# Shaping a minibinder to an antirestriction protein

The binder covered a patch of an antirestriction protein made of short helical stretches and adjoining loops, with a largely nonpolar middle and charged edges. All structures and binding effects described here came from prediction, and none was measured.

Target sequence: MVDTLSPVVTATKLTGHSRMCAIPRYFSAYMGAVEPAIYSVMGEWCGDYTGAYWHFFKLSNGGFFMAPDLQEPIELQNVQNYASEKVSQEAAGIALCLVAYNRLVWKYRDPVFDSAFHKLREYALEHREMESIFRLID

Starting binder, 83 residues: MSEREERRRREREEMEERFREAYEKAKEEYPEAGVTYEEVEKRFFAALEVAISRDGEFGFSSFSESEIIALVLVIIEDMLEEQ

The binder's helix 3 lay along target H17, C21, P24, R25 and M31. Its helix 2 and the following loop reached target A29, Y30, G32, Y108 and D110. Every mutation was in the binder, and each mutant was compared with the parent sequence, the best design up to that point.

## Mutant 1

Y30→F, E67→D, I68→F and L71→G were together expected to reduce affinity sharply. Binder L71 had rested against target P24, S28 and M31, and E67 against M31. Glycine removes the side chain and tends to destabilize helices, a plausible cause, but the complex could not be modelled reliably.

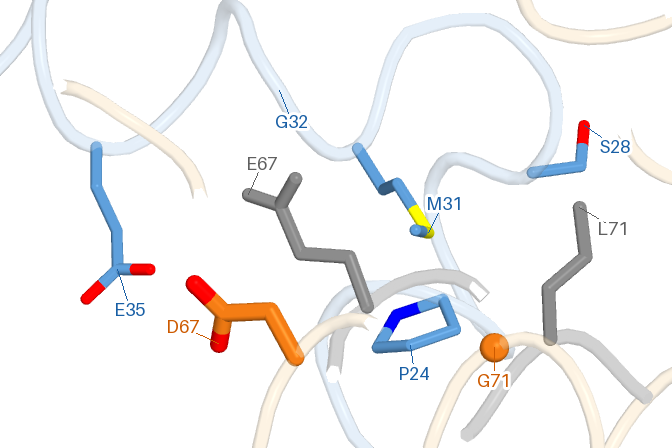
L71→G and E67→D near target P24, S28 and M31, with old side chains in gray, new ones in orange and target residues in blue. Only one of the repeated predictions is pictured each time, with dashes for its possible hydrogen bonds; a bond that most other predictions lack is treated as absent in the text.

## Mutant 2

A70→G with L71→P was expected to reduce affinity. Binder P71 still met target P24 and M31 but lost S28, while L48 and A51 left target A29. Adjacent glycine and proline probably unsettled helix 3.

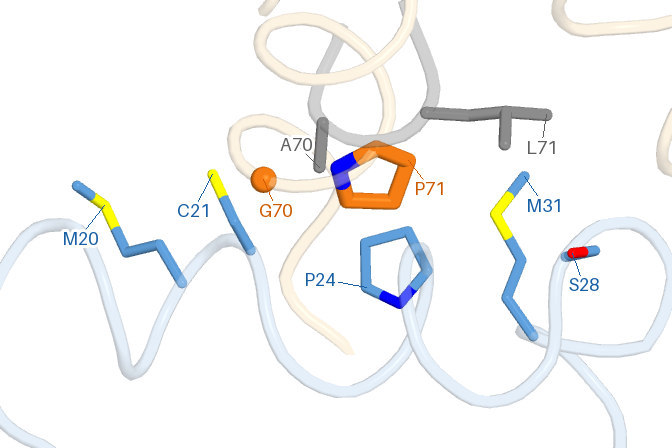
L71→P and A70→G beside target M20, C21, P24, S28 and M31.

## Mutant 3

Lower affinity was expected from R54→L, F58→Y, E67→Q and L71→Q. Leucine at binder position 54 touched target Y30 and Y108 but could not keep arginine's salt bridge to D110, and Q71 lost target S28. A new hydrogen bond from binder Q67 to target E35 apparently did not compensate.

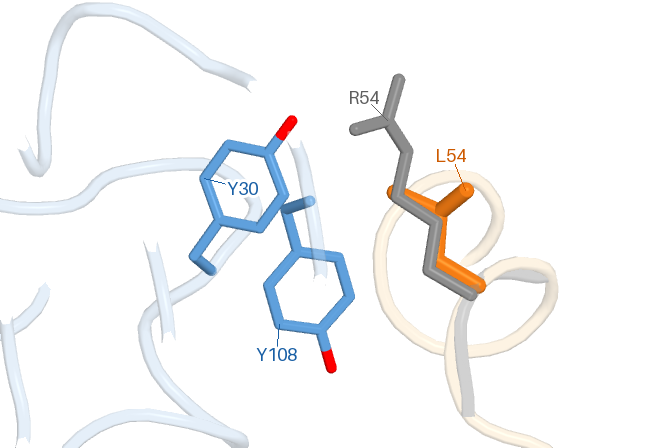
R54→L near target Y30 and Y108, with the old binder overlaid on the new pose.

## Mutant 4

For R54→Y, F63→W, L71→T and V74→Q, affinity was expected to fall steeply. No dependable binding geometry emerged. Tyrosine removed the charge that had paired with target D110, and polar side chains replaced the binder's L71 and V74 over nonpolar target P24. Either change could have mattered.

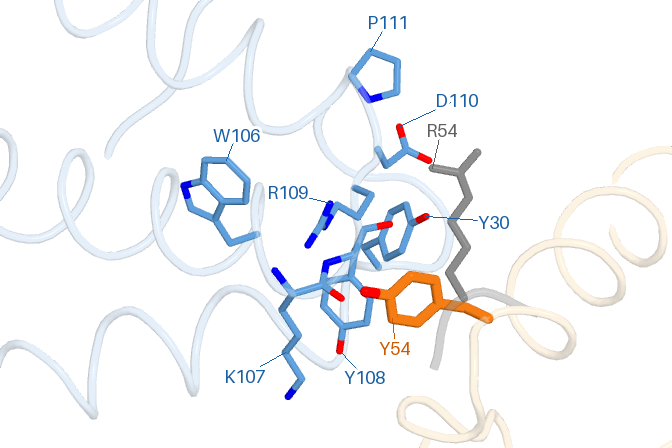
R54→Y near target Y108, R109 and D110, with the mutant overlaid on the earlier pose.

## Mutant 5

F58→W, F63→Y, L73→A and V74→F were expected to reduce affinity greatly. Binder V74 had nestled among target C21, P24 and R25, where a ring may be too large, and alanine shortened the side chain facing target H17. With the binder's placement uncertain, these explanations remained tentative.

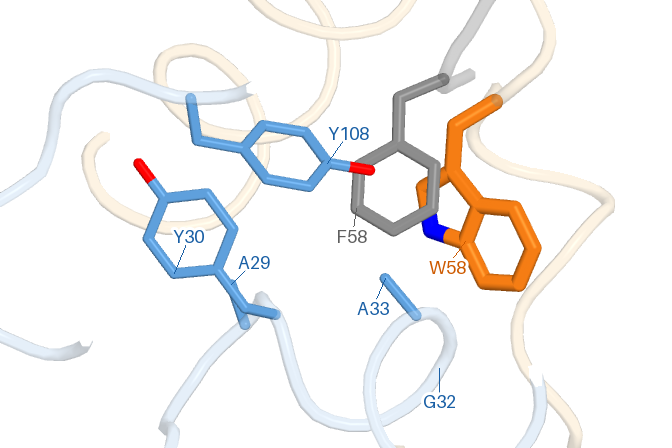
F58→W beside target A29, Y30, G32, A33 and Y108.

## Mutant 6

The pair A47→G and D55→A was expected to reduce affinity. Binder A55 stayed against target Y108 but lost aspartate's hydrogen bond, although binder E57 now bonded to Y108 and paired with target K107. The contacts gave no clear explanation; glycine may have loosened helix 2.

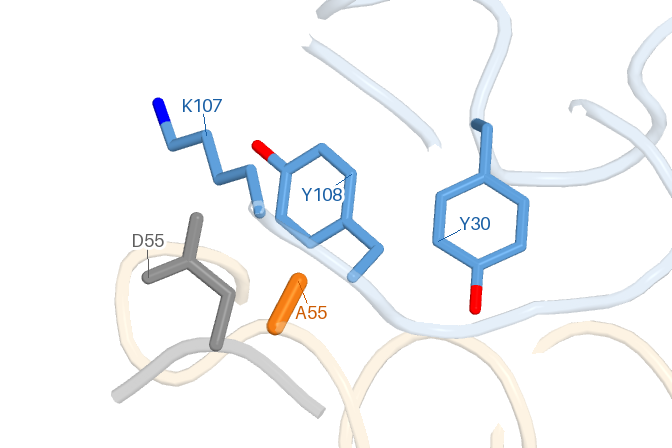
D55→A near target Y30, K107 and Y108.

## Mutant 7

E29→R, A47→P, E57→R and L73→H were expected to enhance affinity. Binder E29 had only grazed target H17, whereas the longer arginine lay against it and formed a hydrogen bond. Binder H73 added target M20 to leucine's contacts with H17 and C21. Binder R57 bonded to the backbone of target K107 despite their like charges, while P47 merely brushed target A29. No single mutation could be credited, and all four entered the parent sequence.

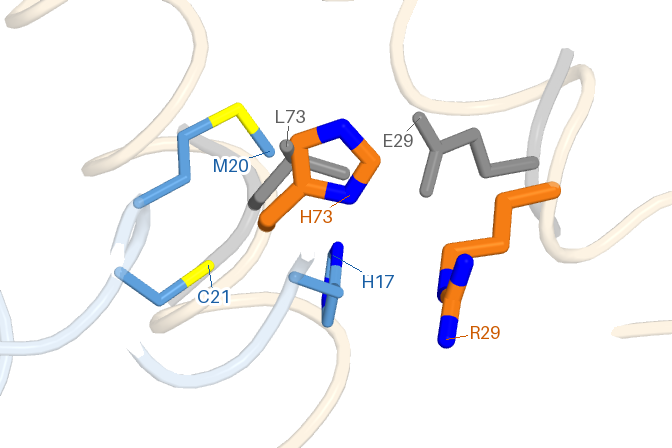
L73→H and E29→R beside target H17, M20 and C21.

## Mutant 8

A large loss of affinity was expected with R29→F, L48→F, A51→H and F63→Q. The model found no trustworthy pose. Phenylalanine could not supply the hydrogen bond to target H17, and rings at binder positions 48 and 51 may have crowded target A29 and Y30.

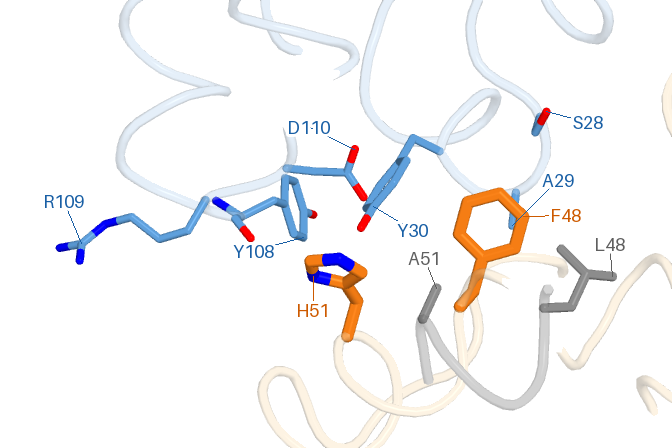
A51→H and L48→F near target S28, A29, Y30 and Y108.

## Mutant 9

Combining A51→E with L71→A was expected to reduce affinity. Binder E51 still touched target Y30, but put a charge against an aromatic ring. Binder A71 kept target M31 and no longer reached P24, suggesting that this position needed nonpolar bulk to span the two.

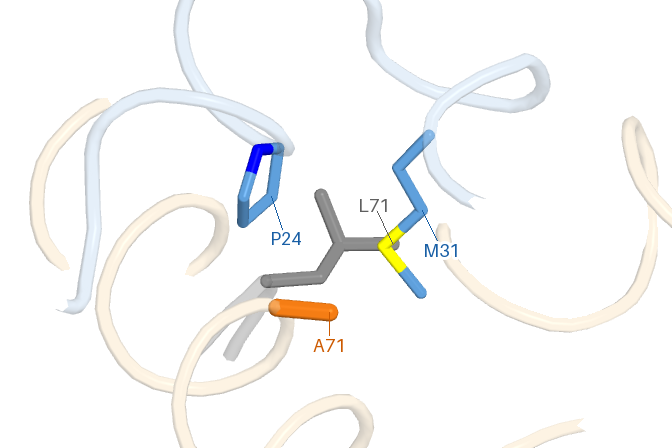
L71→A beside target P24 and M31.

## Mutant 10

With S62→D and E67→Q, affinity was expected to rise. Binder position 62 had no lasting target contact before or after, and Q67 lay on target M31 as glutamate had. The contacts did not explain the gain, though a neutral amide may suit methionine's surroundings better. Both mutations were carried forward, even though E67→Q had also appeared in the unfavorable mutant 3.

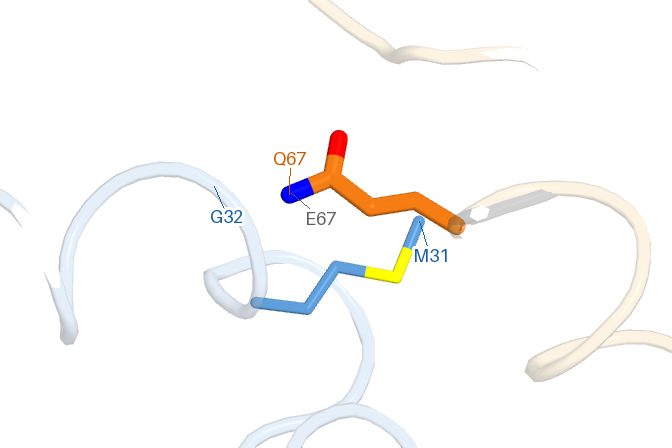
E67→Q beside target M31 and G32.

## Mutant 11

Y30→F, L48→E, R57→I and E77→W were expected to reduce affinity substantially. Binder W77 lay on target H17 and C21 but gave up glutamate's hydrogen bond to H17 and salt bridge to R25. Binder E48 left target A29, I57 lost target K107, and the binder shifted. New packing, including binder F30 on target H17, evidently fell short.

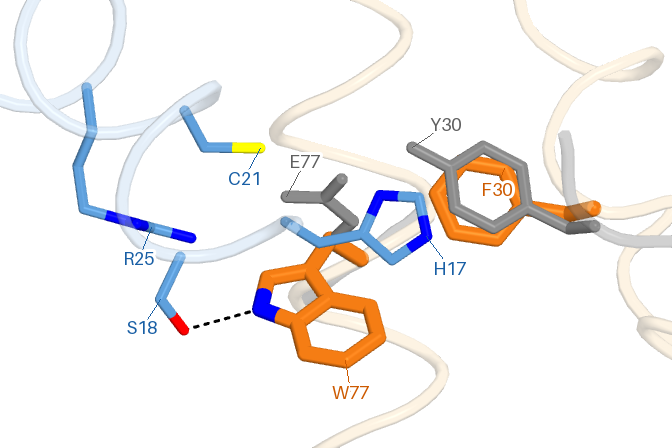
E77→W and Y30→F near target H17, C21 and R25, with the old binder overlaid on the new pose.

## Mutant 12

Affinity was expected to drop markedly with R29→Q, Y30→F, F58→Y and E77→D. Binder Y58 gained hydrogen bonds to the backbone of target A29 and G32. However, binder Q29 and D77, both shorter than their predecessors, lost target H17, although D77 kept the salt bridge to target R25. Releasing H17 may have outweighed the new bonds.

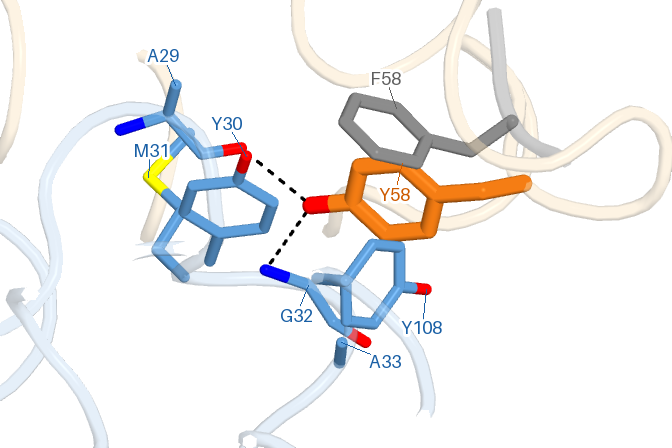
F58→Y among target A29, Y30, G32, A33 and Y108.

## Mutant 13

R29→K, L48→Y, A51→I and D78→N were expected to reduce affinity severely. Binder K29 kept the positive charge yet lost target H17, Y48 left target A29, and neutral N78 forfeited the salt bridge to target R25. The bulkier I51 reached target Y108 as well as Y30, perhaps displacing binder F58, which lost both as the pose moved.

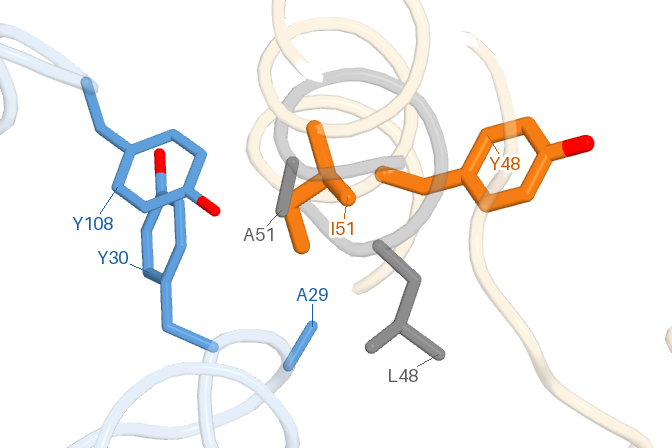
A51→I and L48→Y near target A29, Y30 and Y108, with the old binder overlaid on the new pose.

## Mutant 14

From A51→L, F58→I, A70→I and V74→Q, a major reduction in affinity was expected. No reliable complex was obtained. Binder A51 and A70 had sat against target Y30 and M20, respectively, possibly with little room to spare, and glutamine again put a polar group where valine had met target C21 and P24.

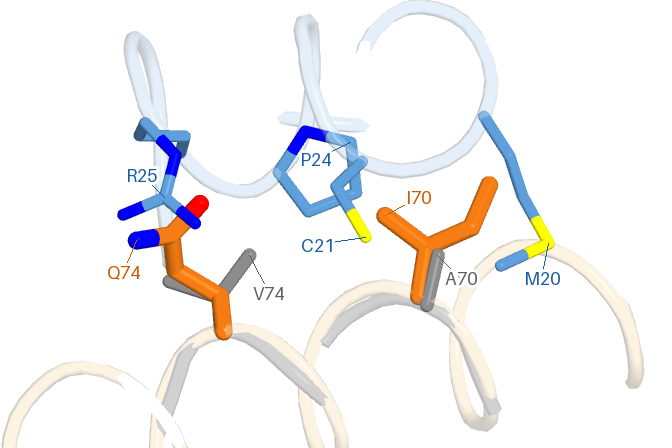
V74→Q and A70→I near target M20, C21, P24 and R25, with the mutant overlaid on the earlier pose.

## Mutant 15

E16→K, F58→K, E65→D and I68→V were expected to reduce affinity. Binder F58 had packed against target Y30 and Y108, whereas lysine only skimmed G32, A33 and Y108. The other mutated positions made little or no target contact, so the missing ring was the likeliest cause.

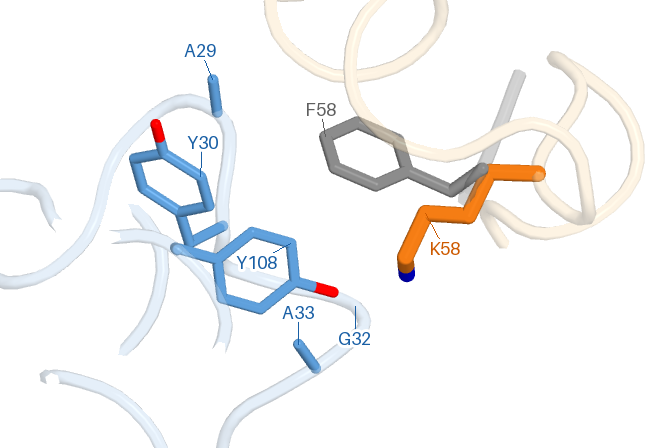
F58→K near target Y30, G32, A33 and Y108.

## Mutant 16

R9→A, Y23→F, L71→F and E81→A were expected to leave affinity essentially unchanged. Binder F71 added target S28 to leucine's contacts with P24 and M31, and the other positions stayed clear of the target. The ring appeared to be tolerated, but the parent sequence was retained.

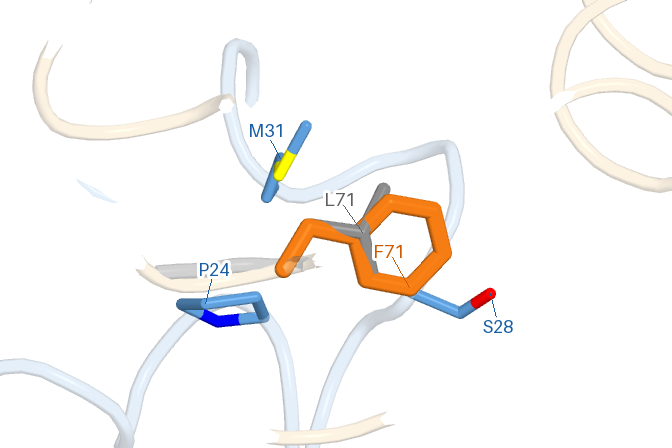
L71→F beside target P24, S28 and M31.

## Mutant 17

A33→H, F63→I, I68→V and L71→F were expected to enhance affinity. Binder F71 again spanned target P24, S28 and M31, I63 kept the contact with M31, and Q67 gained a hydrogen bond to its backbone. Binder H33 and V68 made no persistent target contact. Since L71→F had brought no gain in mutant 16, the benefit may have come from refitting several side chains around target M31. All four mutations were kept.

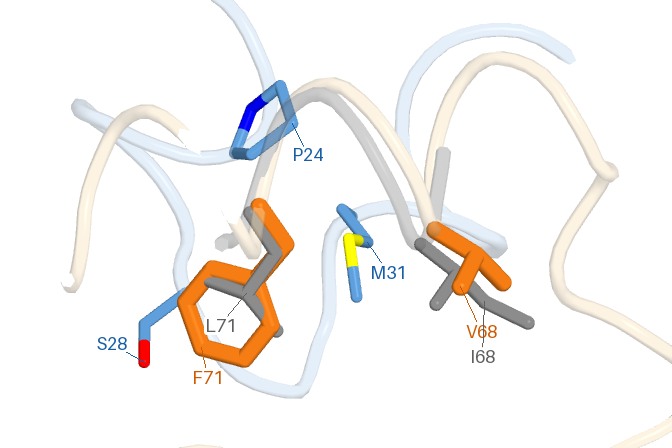
L71→F and I68→V near target P24, S28 and M31.

## What this target wants from a binder

Mutant 17 was the best design overall, combining its own mutations with those of mutants 7 and 10. Its interface was confidently modelled, and its expected affinity was far above that of the starting binder.

Final sequence: MSEREERRRREREEMEERFREAYEKAKERYPEHGVTYEEVEKRFFAPLEVAISRDGRFGFSDISESQVIAFVHVIIEDMLEEQ

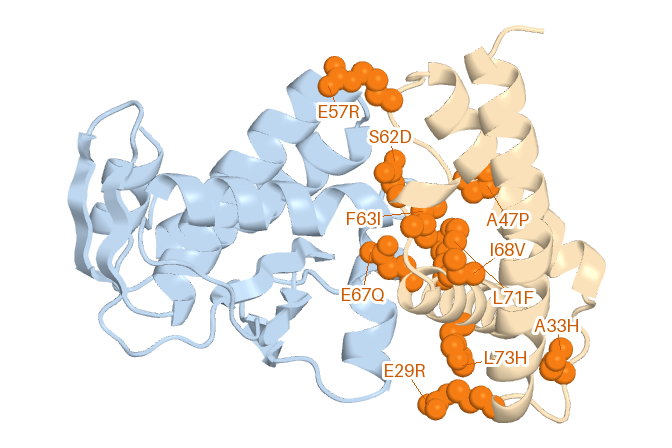
The final complex, with the target in pale blue, the binder in pale orange and side chains that differ from the start as orange spheres.

Because mutations came in groups, the preferences at single positions were inferences. The predictions favored a nonpolar center: leucine or phenylalanine at binder position 71 across target P24 and M31, valine at 74 against target C21 and P24, and isoleucine at 63 with glutamine at 67 beside target M31. They also favored binder L48 on target A29, F58 on target Y108, and small alanines at 51 and 70.

At the edges, they favored polar side chains of suitable length and charge: binder R29, H73 and E77 around target H17, E77 and D78 paired with target R25, and R54 paired with target D110.

The predictions argued against glycine or proline at binder positions 70 and 71, small or polar residues at 71, larger ones at 51 and 74, and replacing F58. They also disfavored giving up the salt bridges or the hydrogen bonds to target H17, even when new contacts formed elsewhere.